# A Nanobody Against a Bacteroidota Restriction Endonuclease, One Residue at a Time

The target is a restriction endonuclease from the Bacteroidota/Chlorobiota group; the sequence shown may be one domain of it.

Target: MRLFEKPIIVEIPTKKIYLAKEFANAVVKTVNYNDCDQYKRTKIENDHFISKLGEEAVYLVFSKYTTDIIKPDYTIYVGDYKSWSPDLTINKIPLAVKTQKTSASKKYGLSWTFQFSIARKDPLLLQPEQWVCFVECDDLNNFLSKVFPPVQIKQLQFREPVLQYLKGKKKVIYYSDLKNCVEGIQ

Starting nanobody: QVQLVETGGGLVQAGGSLRLSCAASGNTSGIRFMGWYRQAPGKQRELVAAIGYRGGTYYADSVQGRFTISRDNAKNAVYLQMNSLTPEDTAVYFCNAGSAISFGGPVPGSYWGQGTQVTVSS

Modelled complex:
Amino acid sequence: MRLFEKPIIVEIPTKKIYLAKEFANAVVKTVNYNDCDQYKRTKIENDHFISKLGEEAVYLVFSKYTTDIIKPDYTIYVGDYKSWSPDLTINKIPLAVKTQKTSASKKYGLSWTFQFSIARKDPLLLQPEQWVCFVECDDLNNFLSKVFPPVQIKQLQFREPVLQYLKGKKKVIYYSDLKNCVEGIQ
Amino acid sequence: QVQLVETGGGLVQAGGSLRLSCAASGNTSGIRFMGWYRQAPGKQRELVAAIGYRGGTYYADSVQGRFTISRDNAKNAVYLQMNSLTPEDTAVYFCNAGSAISFGGPVPGSYWGQGTQVTVSS
Repeated sequence: MRLFEKPIIVEIPTKKIYLAKEFANAVVKTVNYNDCDQYKRTKIENDHFISKLGEEAVYLVFSKYTTDIIKPDYTIYVGDYKSWSPDLTINKIPLAVKTQKTSASKKYGLSWTFQFSIARKDPLLLQPEQWVCFVECDDLNNFLSKVFPPVQIKQLQFREPVLQYLKGKKKVIYYSDLKNCVEGIQ
Repeated sequence: QVQLVETGGGLVQAGGSLRLSCAASGNTSGIRFMGWYRQAPGKQRELVAAIGYRGGTYYADSVQGRFTISRDNAKNAVYLQMNSLTPEDTAVYFCNAGSAISFGGPVPGSYWGQGTQVTVSS
């Protein structure tokens, strides 16, 4: 999985930005909203948009090294049915993608969250051999996306979130704990 | 095939300024990034600054606030304005163009200039 040892920056093509916007809008339309939920709708839409841009960024990077890639999935899943497909598949190996936007990293530090509540836990937390690729997507800088070299879950240092309202809901990977694995320091 | 031509290097005293230019020619349709790497004697080549076709920029921490990258898409040219130069900025500066920018070695399918020497005297 480690086809590159240092971060790579890509510019996501305008066509893919448009597709990611359409995807995010379509996902939000599958959820019932009323006017009092506009903040929640906007957040959900932006989260799906940024997540899809992160998948496209990772796809662009790995495409420079291999042709055995399954591209990002734009399928809209309805109700409780979830995709069992990985975010990406590279050389027949599943790859999860976690993306943070730069506007969030400037407020809270560069970090990535995993769902961790009583009702819902990210299955990756129980899969030590599974690969994950972290992305910083610069929403303040034309979505320039920094793709870090992939790592296995067993290499990660999961922490409690600093933000009180996220405690008991998320586990966090902070870049400060990760940088030796993803900056190629030796 | 793409060719990159760097200009603007030279000798300057500490605190001074230089402007580097790089022009791309040939089949430039696949270029999304243009930027600058540098290599000091005995050191590894490092990314200095880069700019995407839509104007997104990256700067290394060591040059943030002192260097400014800009791009003329009509000319397929990139410029690096280097202000407040110090002896630690002494290096060969390489223009780079391609579809991505790496913090390490070359990305497959990228193009490089031959380099221009920048020397900052104390």

Structures and effects on binding alike are a prediction model's reasonable guesses, not laboratory measurements. Residues are numbered sequentially along each chain.

## The glycines of CDR2

The first mutant carries G55Y. Gly55 sits in the CDR2 loop, where it lies close to the target's Glu11, Asn141 and Asn142 without making much of any of them. The substitution puts a large aromatic ring where there was no side chain. The mutant is a far poorer predicted binder, and the starting design remains the running best. The model no longer settles on a reliable arrangement of the two proteins, so there are no new contacts to read. The likely problem is bulk in a tight spot.

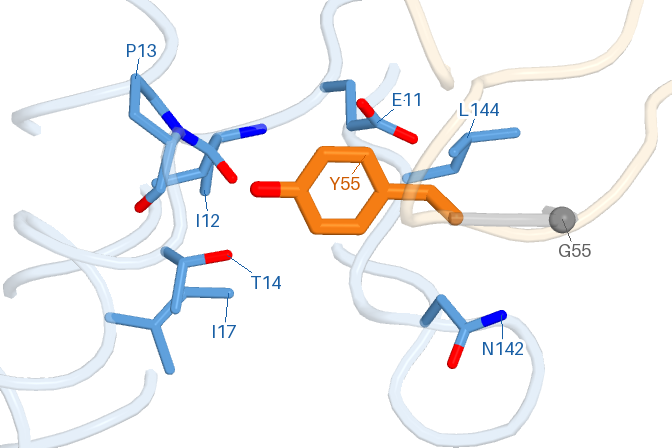
G55Y laid onto the earlier design's pose, with the old side chain in gray, the new one in orange and target residues including Glu11, Asn141 and Asn142 in blue. Only one of the repeated predictions is pictured each time, with dashes for its possible hydrogen bonds; the text goes by what most predictions agree on, which may be fewer bonds.

Next comes G52Y, at the start of the same loop. Gly52 makes only slight contact with the target's Glu11. Predicted affinity falls steeply, and the mutant is dropped. Again the predicted complex is too uncertain to interpret. Tyrosine can offer both packing and a hydroxyl, but here its size probably counts against it.

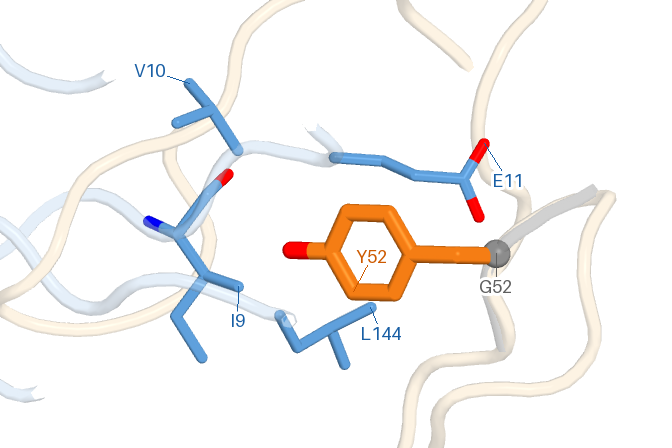
G52Y laid onto the earlier design's pose, with the target's Ile9, Val10, Glu11 and Leu144.

## CDR3 and its neighbor Arg54

S99A moves to CDR3. Ser99 hydrogen-bonds to the target's Lys64, on a helix, and alanine cannot replace that bond. Even so, the mutant performs about the same in silico, and the running best stands. Ala99 only grazes Lys64, and Ala100 next door loses its packing on that lysine, while Val107 picks up contact with the target's Ile8. The serine's hydrogen bond seems to contribute little, perhaps because it is exposed to competing water.

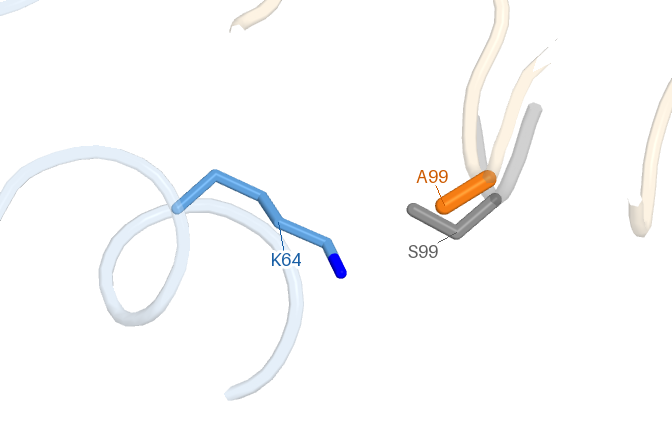
S99A beside the target's Lys64.

P108S lies toward the far end of CDR3, where Pro108 packs against the target's Tyr65. Serine is smaller and more polar. Predicted affinity is essentially unchanged, so the substitution is not kept. Ser108 has no lasting contact with the target, and the salt bridge between the binder's Arg54 and the target's Glu11 also disappears from the model. The proline's contact is apparently not critical by itself.

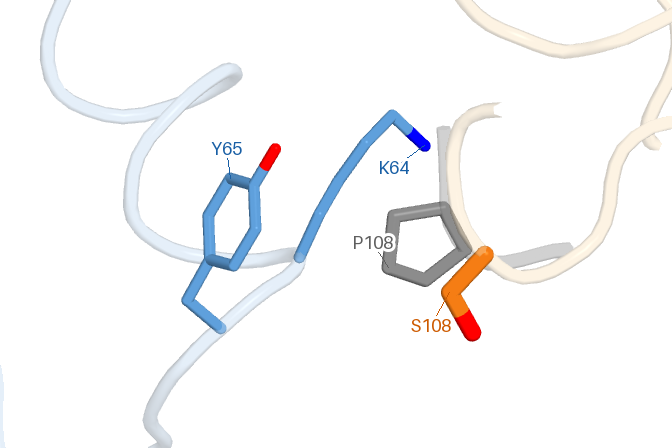
P108S near the target's Lys64 and Tyr65.

The next mutant, R54F, changes that arginine directly. Arg54, in CDR2, is the busiest residue of the interface: its backbone hydrogen-bonds to the target's Glu11 and Asn142, while its side chain packs on Glu11, forms a salt bridge with it, and hydrogen-bonds to the backbone of Ile12 and Asn142. Phenylalanine is a poorer predicted binder, and Arg54 stays. Phe54 keeps the backbone bonds and the packing on Glu11, but it has no charge or polar group with which to replace the rest. Losing those polar interactions together is the likely cost.

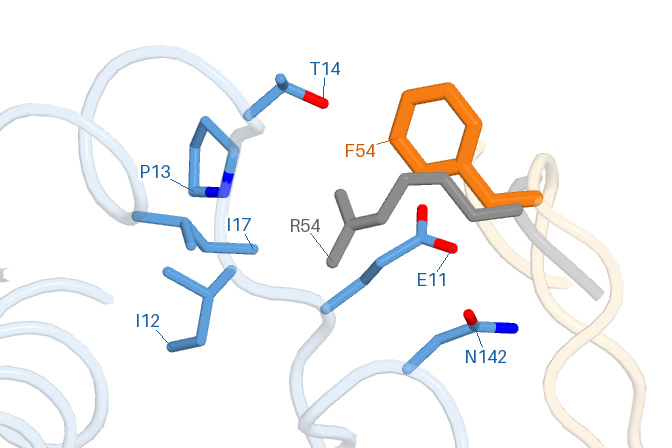
R54F among the target's Glu11, Ile12, Pro13 and Asn142.

G104S returns to CDR3. Gly104 lies near the target's Lys6, with little real contact. Serine adds a small polar side chain. The mutant comes out level with the running best, which is left as it was. Ser104 now packs on Lys6, but the model loses the Arg54–Glu11 salt bridge, as well as neighboring Phe103's backbone hydrogen bond to Pro7 and its packing on Lys146. The gain may simply be offset by these losses.

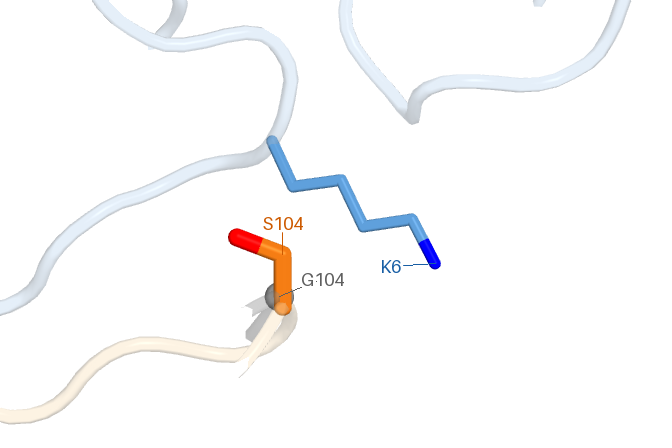
G104S beside the target's Lys6.

A100F enlarges a small residue in the middle of the CDR3 contact. Ala100 packs only on the target's Lys64. Predicted affinity hardly moves, and the alanine is retained for now. Phe100 reaches a greasy patch made of Ile8, Val10, Leu60 and Val61 while still touching Lys64, though Val107 gives up its own packing on that lysine. The extra hydrophobic contact is plain to see; why it brings no predicted benefit is not.

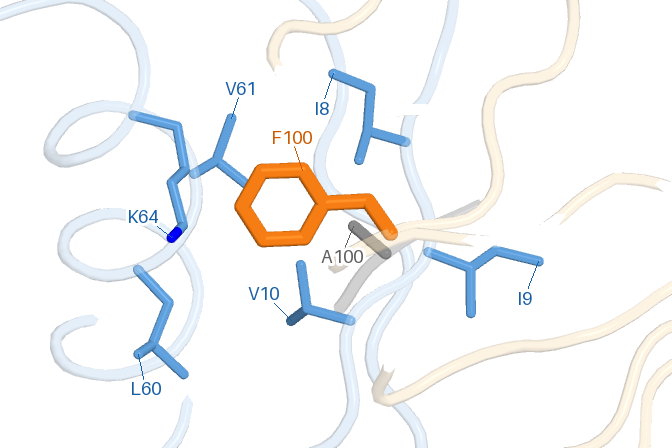
A100F over the target's Ile8, Val10, Leu60, Val61 and Lys64.

A100M tries a different large side chain at the same position, again replacing alanine. This mutant outperforms the running best in silico and takes its place, so Met100 is carried forward. It packs on the target's Ile8, Val10, Val61, Lys64 and Tyr65, even as Ser99's hydrogen bond and Val107's packing, both to Lys64, are lost. Methionine and phenylalanine cover much the same patch, so contacts alone do not separate them. Methionine's flexible chain may adapt to the surface more easily than a rigid ring.

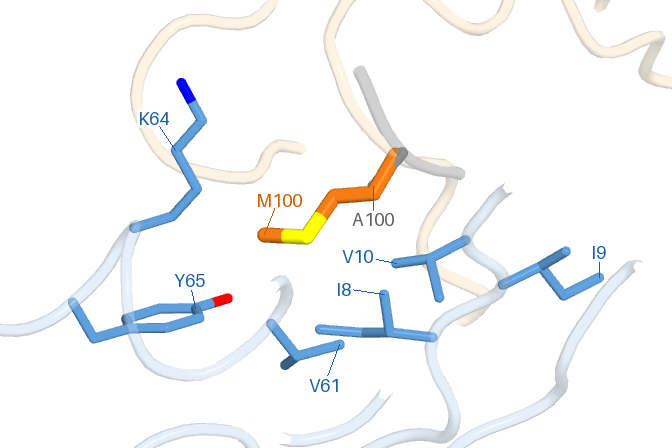
A100M over the target's Ile8, Val10, Val61, Lys64 and Tyr65.

## CDR1 and CDR2 along the target's edge

With Met100 in place, R32T tests CDR1. Arg32 forms a salt bridge with the target's Glu11, the same acid that Arg54 engages. Threonine is shorter and uncharged. The predicted affinity is about equal, and Arg32 remains. Thr32 packs on Glu11 without the charge pairing, and Arg54 loses its side-chain hydrogen bond to the backbone of Asn142. Since Arg54 can still pair with Glu11, the second positive charge may be partly redundant.

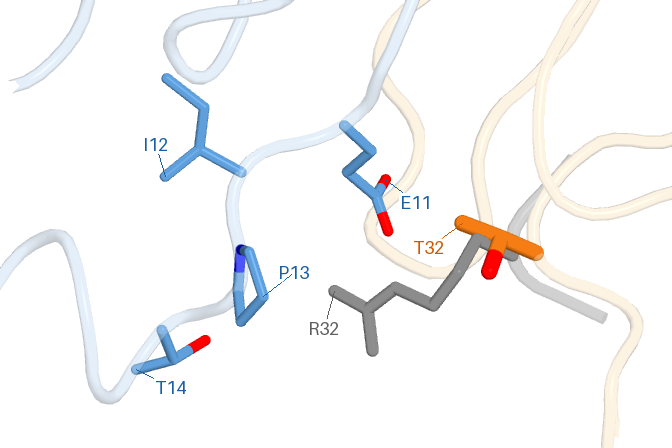
R32T near the target's Glu11, Ile12, Pro13 and Thr14.

T57Y is at the end of CDR2, where Thr57 makes a backbone hydrogen bond to the target's Asn141. The substitution exchanges a small side chain for a broad aromatic one. It neither helps nor hurts noticeably in the prediction, and Thr57 is kept. The backbone bond survives, and Tyr57 adds packing on Asn141. Meanwhile Met100 loses contact with Tyr65, and Pro108 with Lys64. The new packing may be balanced by what slips away in CDR3.

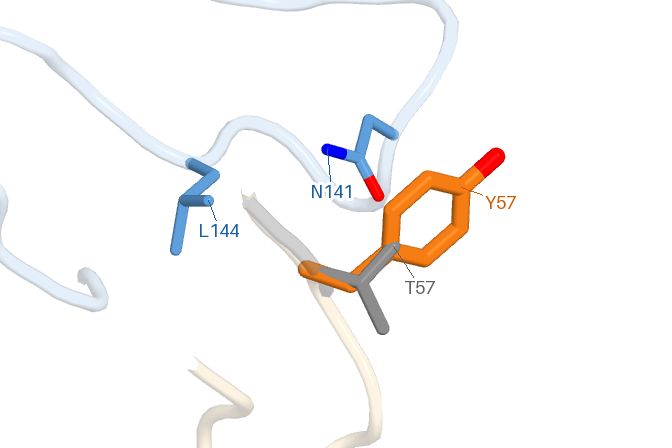
T57Y beside the target's Asn141 and Leu144.

G56R targets another CDR2 glycine. Gly56 skims the target's Asn141, Asn142 and Leu144. Arginine brings length and a positive charge. The mutant is a much poorer predicted binder and goes no further. The model cannot place this complex dependably, so the arginine's partners, if any, are unknown. A long side chain probably has little room here.

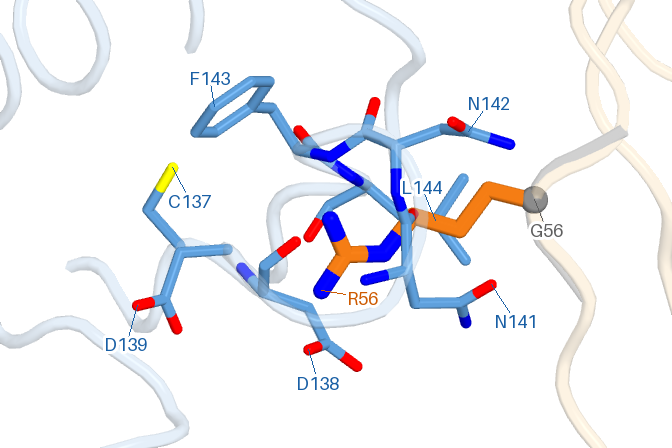
G56R laid onto the earlier design's pose, with target residues including Asp138, Asp139, Asn141, Asn142 and Leu144.

F33L trims an aromatic residue in CDR1. Phe33 packs on the target's Ile9, Val10, Glu11 and Leu144. Leucine is still hydrophobic but smaller. Predicted affinity rises, and Leu33 joins Met100 in the new running best. Leu33 packs on only Val10 and Glu11, while neighboring Arg32 now packs on Glu11 too. A shorter contact list with a better prediction is not fully explained by the contacts; perhaps the smaller side chain lets its surroundings settle more comfortably.

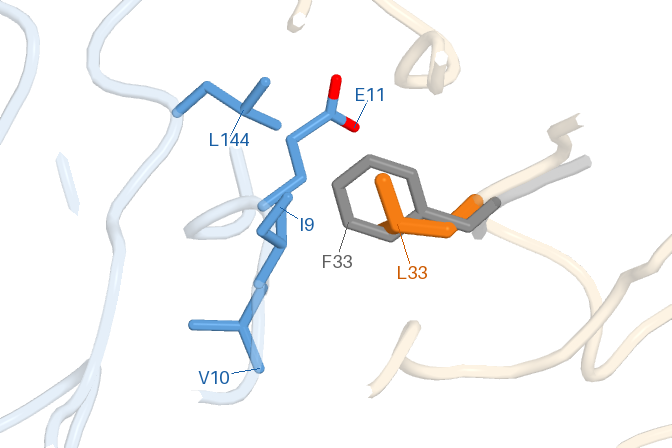
F33L near the target's Ile9, Val10, Glu11 and Leu144.

G56F revisits Gly56, still only skimming Asn141, Asn142 and Leu144, this time with an uncharged aromatic ring. Predicted affinity drops sharply, and the glycine stays. Once more no trustworthy arrangement emerges. Arginine and phenylalanine differ in charge and chemistry but share bulk, which makes size the simplest explanation for both.

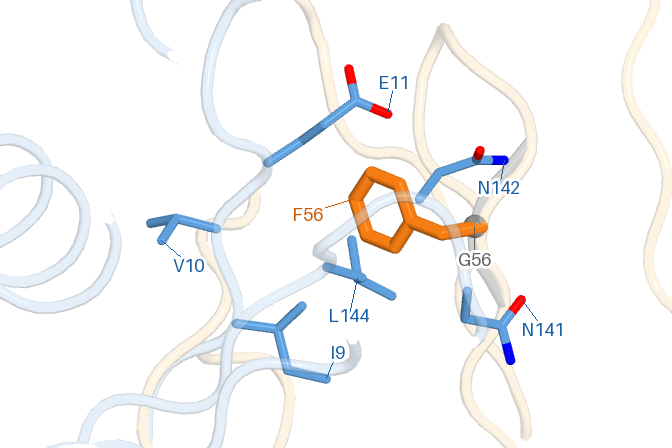
G56F laid onto the earlier design's pose, with target residues including Glu11, Asn141, Asn142 and Leu144.

L33A shortens position 33 further. Leu33 packs on the target's Val10 and Glu11; alanine keeps only a single methyl group. The mutant underperforms the running best in silico, so Leu33 is retained. Ala33 has no stable contact with the target. Arg32 stops packing on Glu11 and Pro13, and Met100 loses Tyr65, despite new hydrogen bonds from Thr57 to Asn141 and from Pro108's backbone to Lys64. Alanine is probably too small to fill the space.

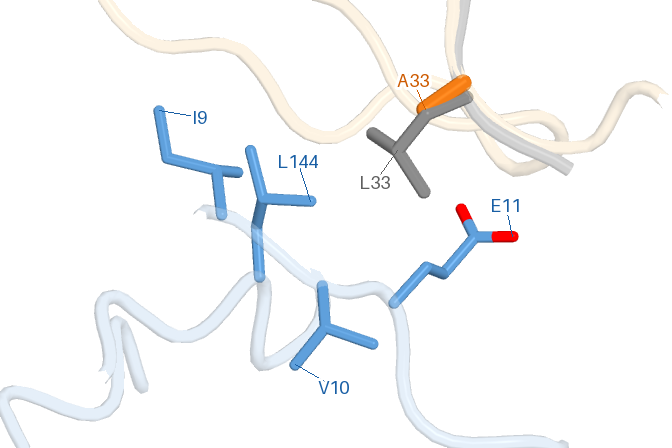
L33A near the target's Ile9, Val10, Glu11 and Leu144.

## Large aromatics in CDR3

M100W replaces the methionine that packs on Ile8, Val10, Val61, Lys64 and Tyr65 with the bulkiest natural side chain. It is a poorer predicted binder, and Met100 stays. Trp100 covers most of the same patch but misses Val61, and Pro108 no longer packs on Lys64. The wide, rigid ring system may fit this surface less well than a flexible chain.

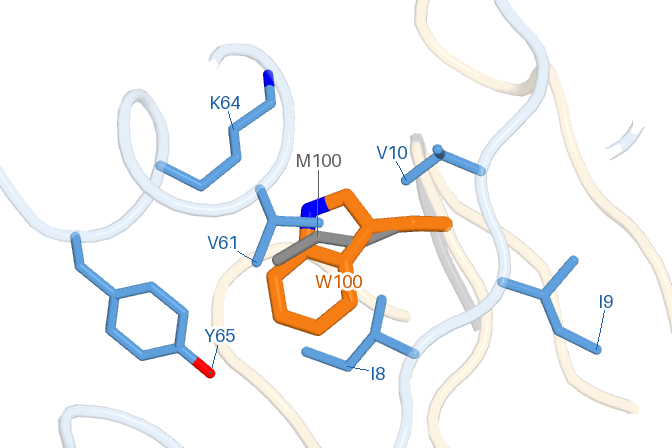
M100W over the target's Ile8, Val10, Val61, Lys64 and Tyr65.

F103W exchanges one aromatic for a larger one. Phe103 packs on the target's Pro7, Ile9 and Lys146, and its backbone hydrogen-bonds to the backbone of Pro7. Predicted affinity falls, leaving Phe103 in place. Trp103 preserves every one of those contacts, and Tyr58 gains packing on Leu144. The losses are in CDR1, where Arg32 and Leu33 both stop packing on Glu11 and Arg32 also leaves Pro13. The added bulk may shift the binder slightly.

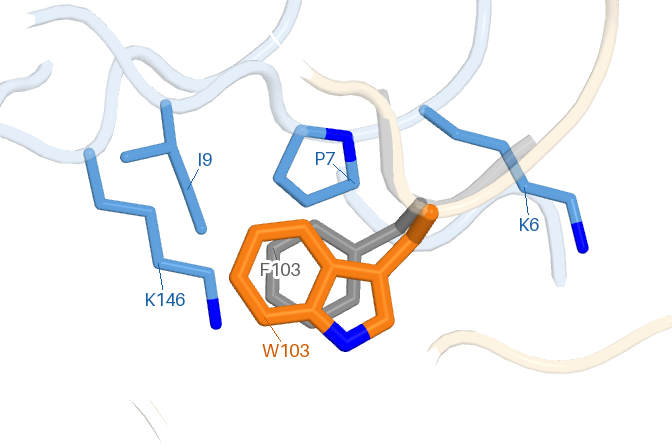
F103W beside the target's Lys6, Pro7, Ile9 and Lys146.

I101W changes a residue whose listed role is a backbone-to-backbone hydrogen bond with the target's Ile9. Tryptophan is far larger than isoleucine. The mutant is a far poorer predicted binder, and Ile101 remains. The backbone bond persists, but Arg32's packing on Glu11, Arg54's salt bridge with Glu11 and Met100's packing on Tyr65 all vanish. These losses may not account for the whole drop; the large ring is probably hard to accommodate.

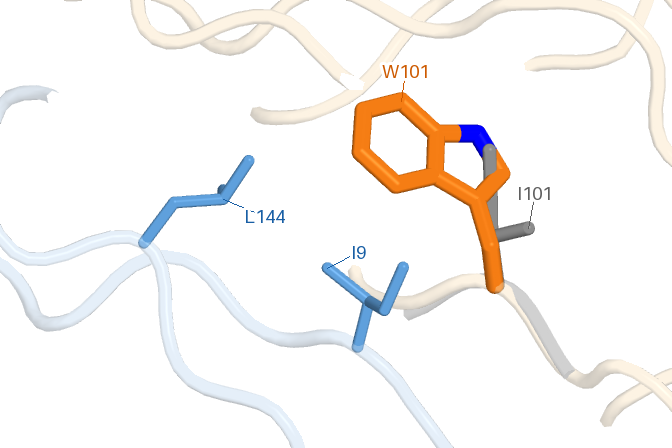
I101W near the target's Ile9 and Leu144.

## The resulting design

The overall best is the starting nanobody with two substitutions, A100M and F33L. It is a far better predicted binder than the start, and its modelled interface is confident.

Final nanobody: QVQLVETGGGLVQAGGSLRLSCAASGNTSGIRLMGWYRQAPGKQRELVAAIGYRGGTYYADSVQGRFTISRDNAKNAVYLQMNSLTPEDTAVYFCNAGSMISFGGPVPGSYWGQGTQVTVSS

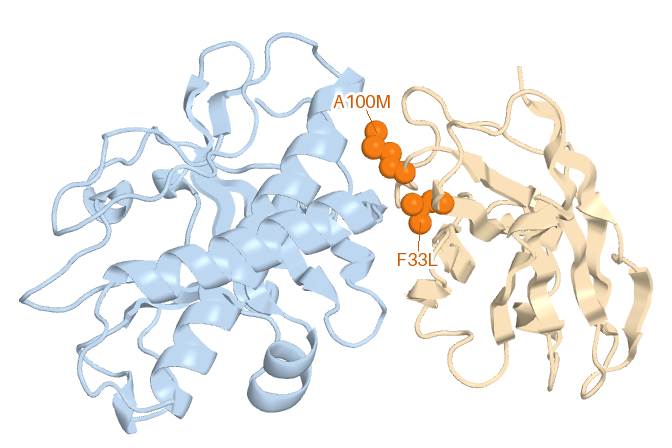
The whole final complex, with the target in pale blue, the binder in pale orange and the side chains that differ from the start, Leu33 and Met100, as orange spheres.

## What this target wants from a binder

The predictions favor a flexible hydrophobic side chain at position 100, lying over the target's Ile8, Val10, Val61, Lys64 and Tyr65. Methionine does better than alanine there, phenylalanine offers no clear gain over alanine, and tryptophan is worse than methionine. Position 33 favors a medium-sized hydrophobic residue: leucine is predicted to beat both phenylalanine and alanine.

Glu11 invites positive charge, and Arg54 is the stronger case for supplying it. Its salt bridge alone may not be decisive, since two mutants lose it from the model without a clear penalty, but replacing the whole side chain is costly. Arg32 looks more replaceable.

Phe103 suits its place against Pro7, Ile9 and Lys146, and both it and Ile101 are better not enlarged to tryptophan. Glycines 52, 55 and 56 are best left alone, as every bulky replacement tried there is predicted to do great harm. Positions 57, 99, 104 and 108 tolerate the single changes tested, with no predicted benefit. Across this interface, more contacts do not reliably mean a better predicted binder; fit matters as well.